# Shaping a nanobody against the toxin CcdB

The surface that this nanobody covers on CcdB, a toxin from Alphaproteobacteria, is a patch of hydrophobic strand residues bordered by loops and several charged side chains.

Target sequence: MARFDVYRLAGRGEARFVLDVQADLLDALGTRVVVPLLPQGTAPKPAKRLNPVFMVDDCPFVMITQFMAAVPDRDLKKIIASLSLCQDEITQALDLLLTGF

Starting nanobody: EVQLVESGGGLVQAGGSLRLFCAASGFTGDYLWWSWLRQAPGKRREWVALIEKSGTTEYADSVKDRFTISRDNAKNTVSLQMNSLKPEDTAIYFCARFDAIYRSGSRSWHFYWGQGTQVTVSS

The two are predicted to dock like this:
């Protein structure tokens, strides 16, 4: 598992993708900090910098940055994609949420 | 078992009104928002309105000032009042919930939607 990997969480419902935003250095904590990704058509209008939109499986998904939470490592099994090429937009959203800048 | 059951759909003339209802059962998590989505024939599903746990509401531009979402937390229901209906509002309307589940120090997010209810607006 690595920062910017996208996982499908187990369970019922659709589009339960999460984006790993935790630093790779911190891979021994037993948990990862993740942010939900929702299909653009099912999420409200994204706030520009806070809720960037990324393509996952050729469909647009909205990063719902304000709903970040920790999940156990055991829940992060099925990798769907990597958003490492989008790291600048992801980092800007996290900075806005956490620092206001 | 988790269920979302929509009701109140039907046929209405343009300019008319309908009120949709959604009842939730079997949920073990707390919701972050309730929403209504719709899907017109041959089109992608789109969100219409939502209400957050805080009570804050948001609407798609196409329905703003015509539709009102409200909830009854005691009955575990959400409703959508649709006024000044237009033929382009014809669609299957889905109730949906975005939930957070916290169990044994673990949190997950689940997005659920029901089977839908048909709304047809004749011109």
């Amino acid at each position: 598992m690595a920062r910017f990997d996208v996982y499908r969480l187990a369970g019922r419902g659709e589009a339960r993708f999460v984006l790993d935003v935790q630093a790779d250095l911190l891979d021994a904590l037993g948990t990862r900090v993740v942010v939900p990704l929702l299909p653009q058509g099912t999420a409200p209008k994204p706030a520009k910098r806070l809720n960037p939109v990324f393509m996952v499986d050729d469909c647009p998904f909205v990063m719902i940055t304000q709903f970040m939470a920790a999940v156990p490592d055991r829940d992060l099994k099925k990798i769907i994609a990597s958003l490492s090429l989008c790291q600048d937009e992801i980092t800007q959203a996290l900075d806005l949420l956490l620092t206001g800048f | 078992e988790v269920q979302l059951v929509e009701s109140g759909g039907g046929l209405v003339q343009a300019g008319g009104s309908l009120r949709l209802f959604c009842a939730a059962s079997g949920f073990t998590g707390d919701y972050l928002w309730w929403s209504w989505l719709r899907q017109a024939p041959g089109k992608r599903r789109e969100w219409v309105a939502l209400i957050e746990k805080s009570g804050t509401t948001e609407y798609a531009d196409s329905v703003k000032d015509r539709f009102t979402i409200s909830r009854d937390n005691a009955k575990n229901t959400v409703s959508l009042q649709m006024n000044s209906l237009k033929p382009e509002d014809t669609a299957i309307y889905f109730c949906a919930r975005f939930d957070a589940i916290y169990r044994s120090g673990s949190r997950s997010w689940h997005f659920y939607w029901g089977q839908g209810t048909q709304v047809t607006v004749s011109s």

All structures and binding outcomes here are computed, and none has been checked by experiment. Numbering runs sequentially along each chain, not by an antibody scheme. Every mutation is in the binder and is made on the best sequence so far, called the working design.

## Arg107 to Leu, Trp109 to Phe, His110 to Tyr

In CDR3, Arg107 touches target Ala69, Trp109 covers target Val18, Val34, Pro36 and Ala69, and His110 meets target Arg16. With these mutations, the binder is expected to bind less tightly, so they are dropped. No reliable bound structure emerges, and no single mutation can be blamed.

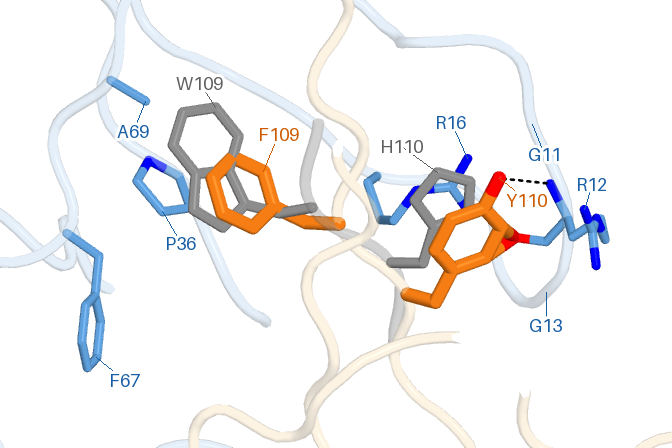
Trp109 to Phe and His110 to Tyr (old side chains gray, new orange) near target Arg16, Pro36 and Ala69 (blue). These views use one predicted model apiece and draw its polar contacts as dashes; the text counts only contacts that most of the models share.

## Trp109 to Phe

Here only the tryptophan lying on the target's strands changes. Against the working design, phenylalanine likely loses on binding, and Trp109 stays. The binder's placement is uncertain, but a smaller ring plausibly covers less hydrophobic surface.

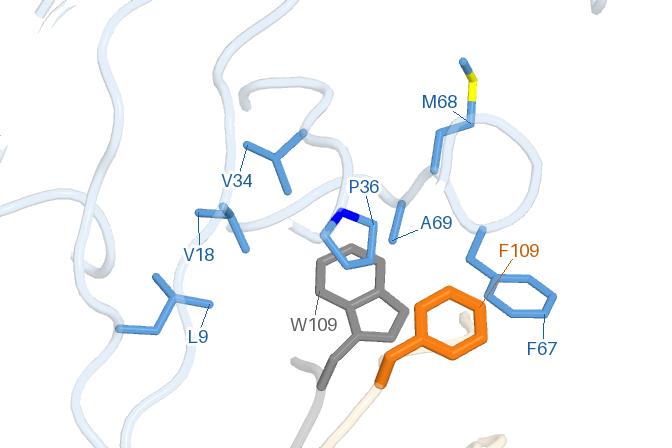
Trp109 to Phe, with target Val18, Val34, Pro36 and Ala69.

## Trp33 to Met, Arg107 to Met, Tyr112 to Thr

Trp33 in CDR1 rests against target Leu38, Pro44 and Phe67, while CDR3's Arg107 and Tyr112 touch target Ala69 and Arg12, respectively. This design shows reduced predicted binding and is set aside. Without a dependable model of the complex, the cause remains open.

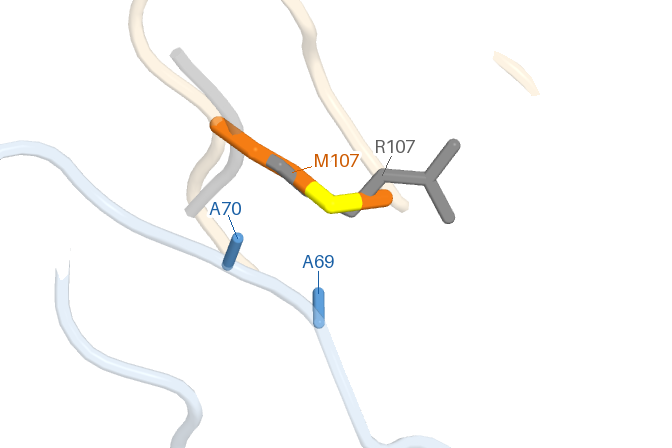
Arg107 to Met beside target Ala69 and Ala70.

## Glu52 to Tyr

Glu52 in CDR2 has no lasting contact with the target. Judged against the working design, the tyrosine variant's predicted hold is firmer, and it is kept. Tyr52 only grazes target Pro44, and binder Phe98 loses target Phe67, so the contacts do not readily explain the gain.

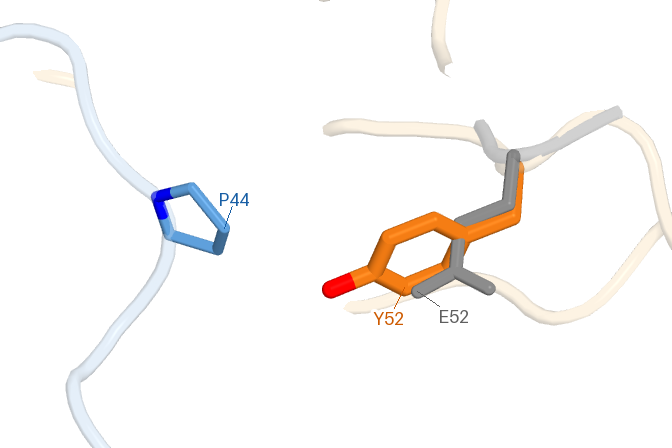
Glu52 to Tyr near target Pro44.

## Leu50 to Val

Leu50 in CDR2 sits against target Pro44. Valine is predicted to enhance affinity and is carried forward. It touches the same proline, so its shorter side chain may simply fit this loop better.

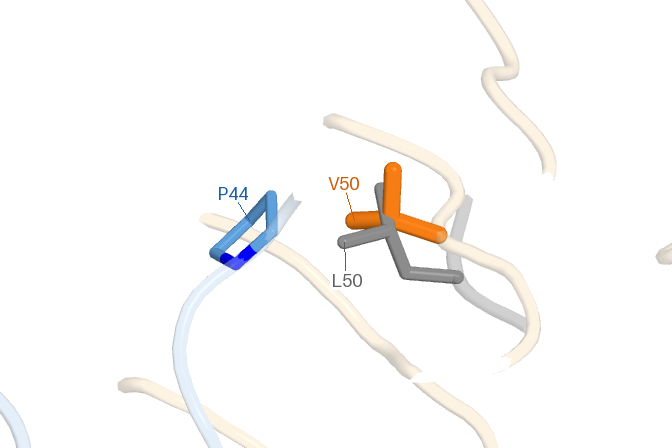
Leu50 to Val beside target Pro44.

## Tyr52 to Leu, Arg107 to Lys, Ser108 to Asn

Tyr52 brushes target Pro44 and Phe67, Arg107 touches target Ala69, and CDR3's Ser108 grazes target Leu9. With these mutations, the binder is expected to bind less tightly, and none is kept. Lys107 retains its contact and Asn108 skims target Leu9 and Arg16, but Leu52 has no steady partner. Losing the ring may matter, although this design does not isolate it.

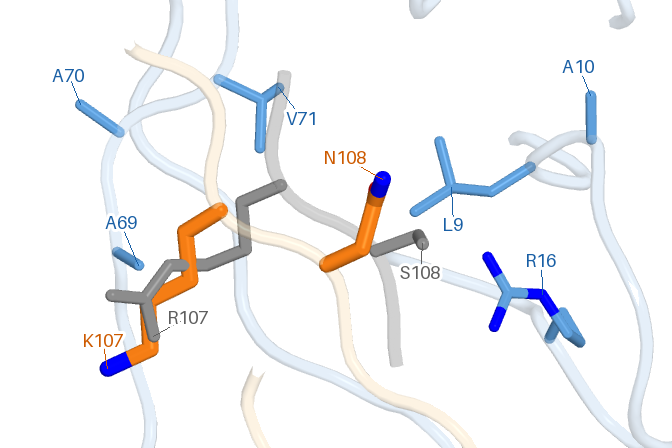
Arg107 to Lys and Ser108 to Asn, with target Leu9, Arg16 and Ala69.

## Trp33 to Leu, Ser108 to Ile, Tyr112 to Gln

Trp33 spans target Leu38, Pro44 and Phe67, Ser108 grazes target Leu9, and Tyr112 now lies against target Gly13. The combination likely loses on binding and is discarded. Leu33 misses target Leu38, and the other two mutated residues lack stable contacts. The lost packing may outweigh gains elsewhere, including a salt bridge from binder Glu1 to target Arg12.

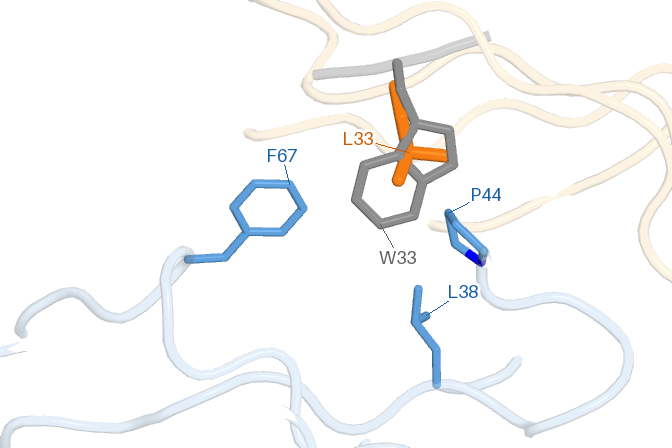
Trp33 to Leu among target Leu38, Pro44 and Phe67.

## Trp109 to Phe, alongside Val50 and Tyr52

Trp109 now reaches target Leu9, Val18, Val34, Pro36, Ala69 and Val71. The phenylalanine variant shows reduced computed binding, so tryptophan remains. Phe109 keeps only target Pro36 and Ala69, suggesting that it takes the larger indole to reach the leucine and valines.

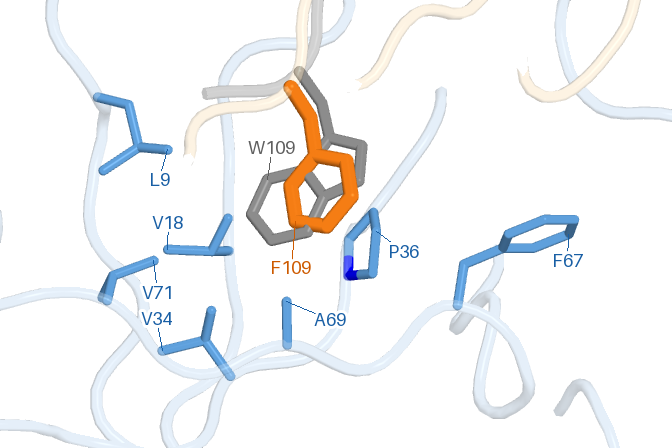
Trp109 to Phe, with target Leu9, Val18, Val34, Pro36, Ala69 and Val71.

## Tyr31 to Leu, Glu58 to Asp, Phe111 to Met

Tyr31 in CDR1 has no steady target partner, Glu58 in CDR2 brushes target Pro44, and Phe111 in CDR3 rests on target Thr42. This variant's modelled hold is firmer, and it becomes the working design.

Leu31 still has no partner, and Met111 keeps target Thr42. Asp58 forms a salt bridge with target Lys45, which also gains a backbone hydrogen bond with binder Tyr59. These polar links are a plausible explanation, but the credit belongs to the three mutations together.

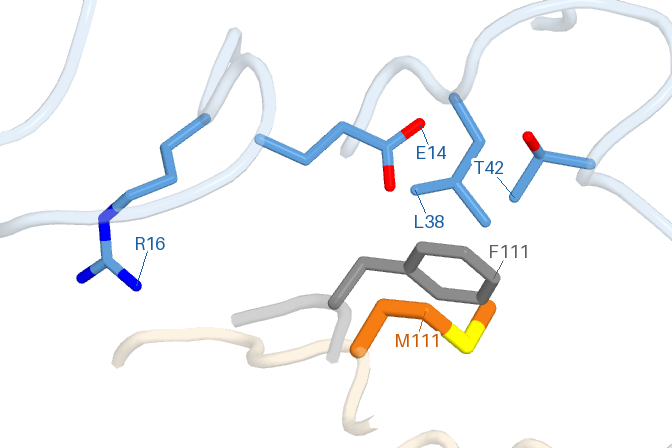
Phe111 to Met near target Glu14, Arg16, Leu38 and Thr42.

## Met111 to Leu

Met111 lies against target Thr42. Leucine is predicted to reduce affinity, so methionine stays. Leu111 only skims target Glu14 and Thr42, and binder Asp58 and Tyr59 lose their links to target Lys45. The shorter, branched side chain may fit less well than flexible methionine.

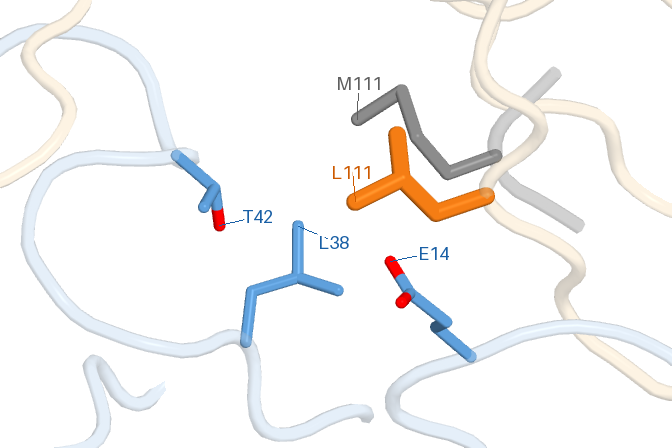
Met111 to Leu near target Glu14, Leu38 and Thr42.

## Phe98 to Leu

Phe98 in CDR3 presses on target Leu38. With leucine, the binder is expected to bind far less tightly, and Phe98 is retained. Leu98 touches target Phe67 instead, while binder Asp58 and Tyr59 release target Lys45. The ring may therefore help seat the wider interface.

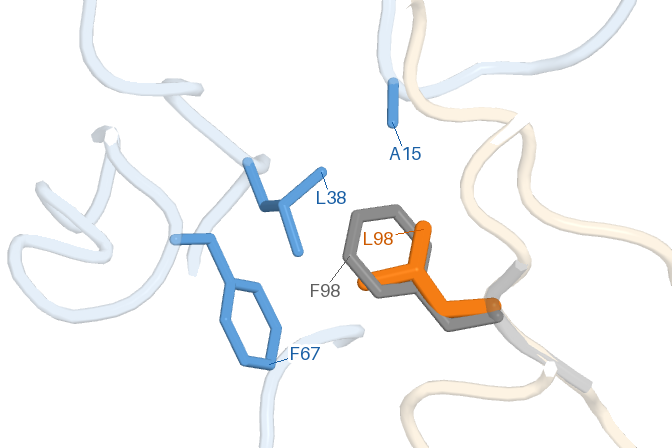
Phe98 to Leu, with target Leu38 and Phe67.

## Val50 to Trp

Val50 meets target Pro44. Against the working design, tryptophan likely loses on binding by a wide margin and is rejected. No trustworthy bound arrangement is found, but so large a ring probably crowds the target loop.

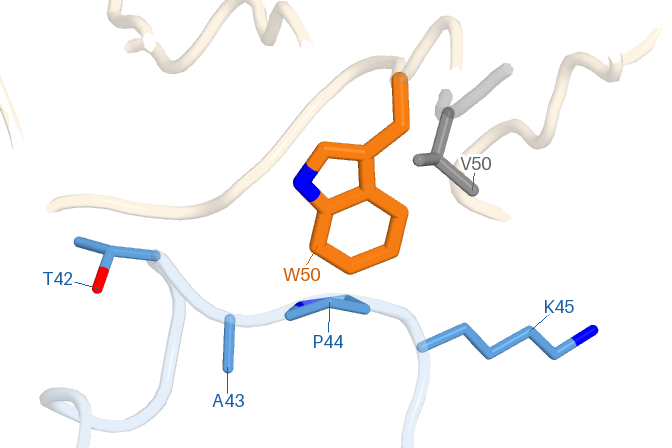
Val50 to Trp beside target Thr42, Ala43, Pro44 and Lys45.

## Trp33 to Phe

Trp33 contacts target Leu38, Pro44 and Phe67. The phenylalanine variant shows improved predicted binding and is adopted. Phe33 keeps all three partners, while binder Tyr52 and Phe98 now settle against target Phe67, and binder Met111 reaches target Leu38. A smaller ring seems to let its neighbours close in.

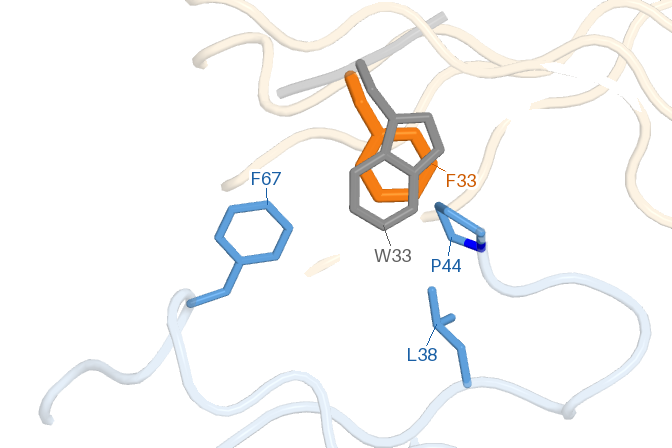
Trp33 to Phe among target Leu38, Pro44 and Phe67.

## Phe98 to Tyr, Trp109 to Leu, His110 to Trp

Phe98 touches target Leu38 and Phe67, Trp109 covers the hydrophobic strands, and His110 brushes target Arg12 and Arg16. This variant's predicted hold is much looser, and the working design stands.

Tyr98 adds target Pro36, and Trp110 lies against target Gly11 and Arg16. Leu109, however, keeps only target Pro36 and a backbone hydrogen bond to target Arg16. Binder Ser104 and Ser106 also lose hydrogen bonds to target Arg74 and Asp75. Removing the indole probably contributes, though the other mutations may too.

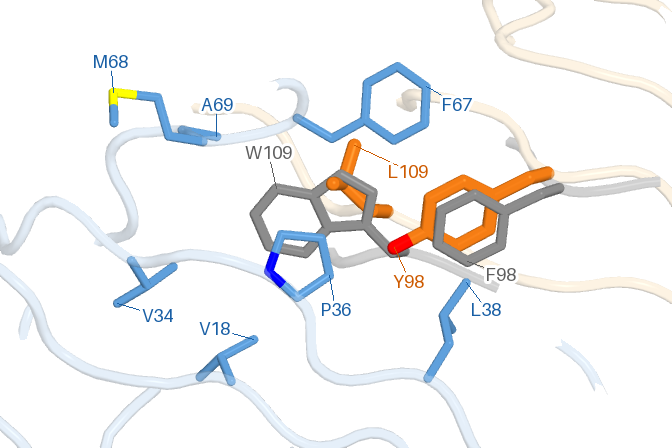
Trp109 to Leu and Phe98 to Tyr, with target Val18, Pro36, Leu38 and Phe67.

## Trp109 to Phe, alongside Phe33

Trp109 still spans the patch that includes target Leu9, Val34 and Val71. Phenylalanine is predicted to reduce affinity and is not kept. It touches only target Val18 and Pro36, again suggesting too little coverage.

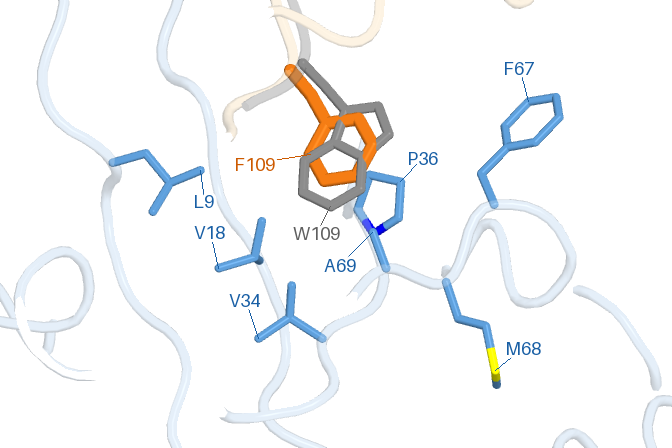
Trp109 to Phe near target Leu9, Val18, Val34 and Pro36.

## Val50 to Phe

Val50 rests on target Pro44. With phenylalanine, the binder is expected to bind far less tightly, so valine stays. Phe50 still meets the proline, but binder Trp47 loses target Ala43 and binder Tyr59 loses its hydrogen bond to target Lys45. The extra bulk likely pushes this loop away.

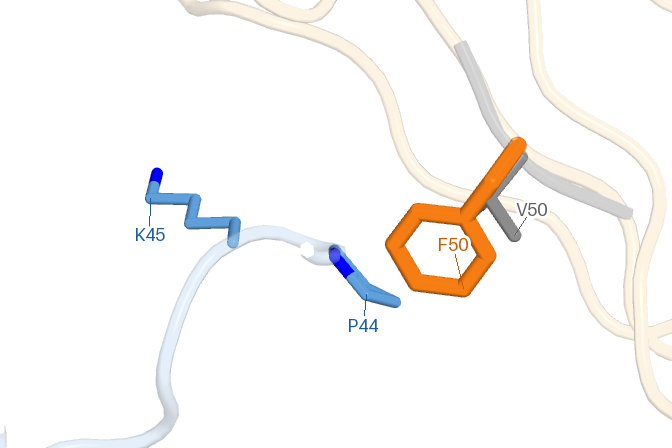
Val50 to Phe beside target Pro44 and Lys45.

## The resulting design

The best design overall is the one completed by Trp33 to Phe. It also carries Tyr31 to Leu, Leu50 to Val, Glu52 to Tyr, Glu58 to Asp and Phe111 to Met. Its interface is modelled with confidence, and its predicted binding is far better than that of the starting nanobody.

Final sequence: EVQLVESGGGLVQAGGSLRLFCAASGFTGDLLFWSWLRQAPGKRREWVAVIYKSGTTDYADSVKDRFTISRDNAKNTVSLQMNSLKPEDTAIYFCARFDAIYRSGSRSWHMYWGQGTQVTVSS

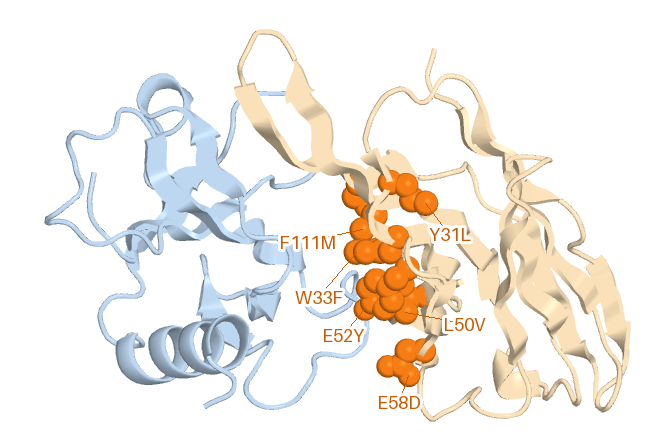
The final complex, with the target pale blue, the binder pale orange and the mutated side chains as orange spheres.

## What CcdB wants from a binder

The predictions favor hydrophobic side chains sized to each site. The target's strands call for tryptophan at binder position 109, while the surface around target Leu38 and Phe67 suits phenylalanine at binder positions 33 and 98, with Tyr52 alongside.

Along the target loop from Thr42 to Lys45, the models prefer a small valine at binder position 50 and methionine over leucine at 111. The acidic binder residues Asp58 and Asp61 pair with target Lys45, though neither is tested alone.

The predictions argue against bulky rings at binder position 50, leucine at 98, and shrinking Trp109 to phenylalanine or leucine.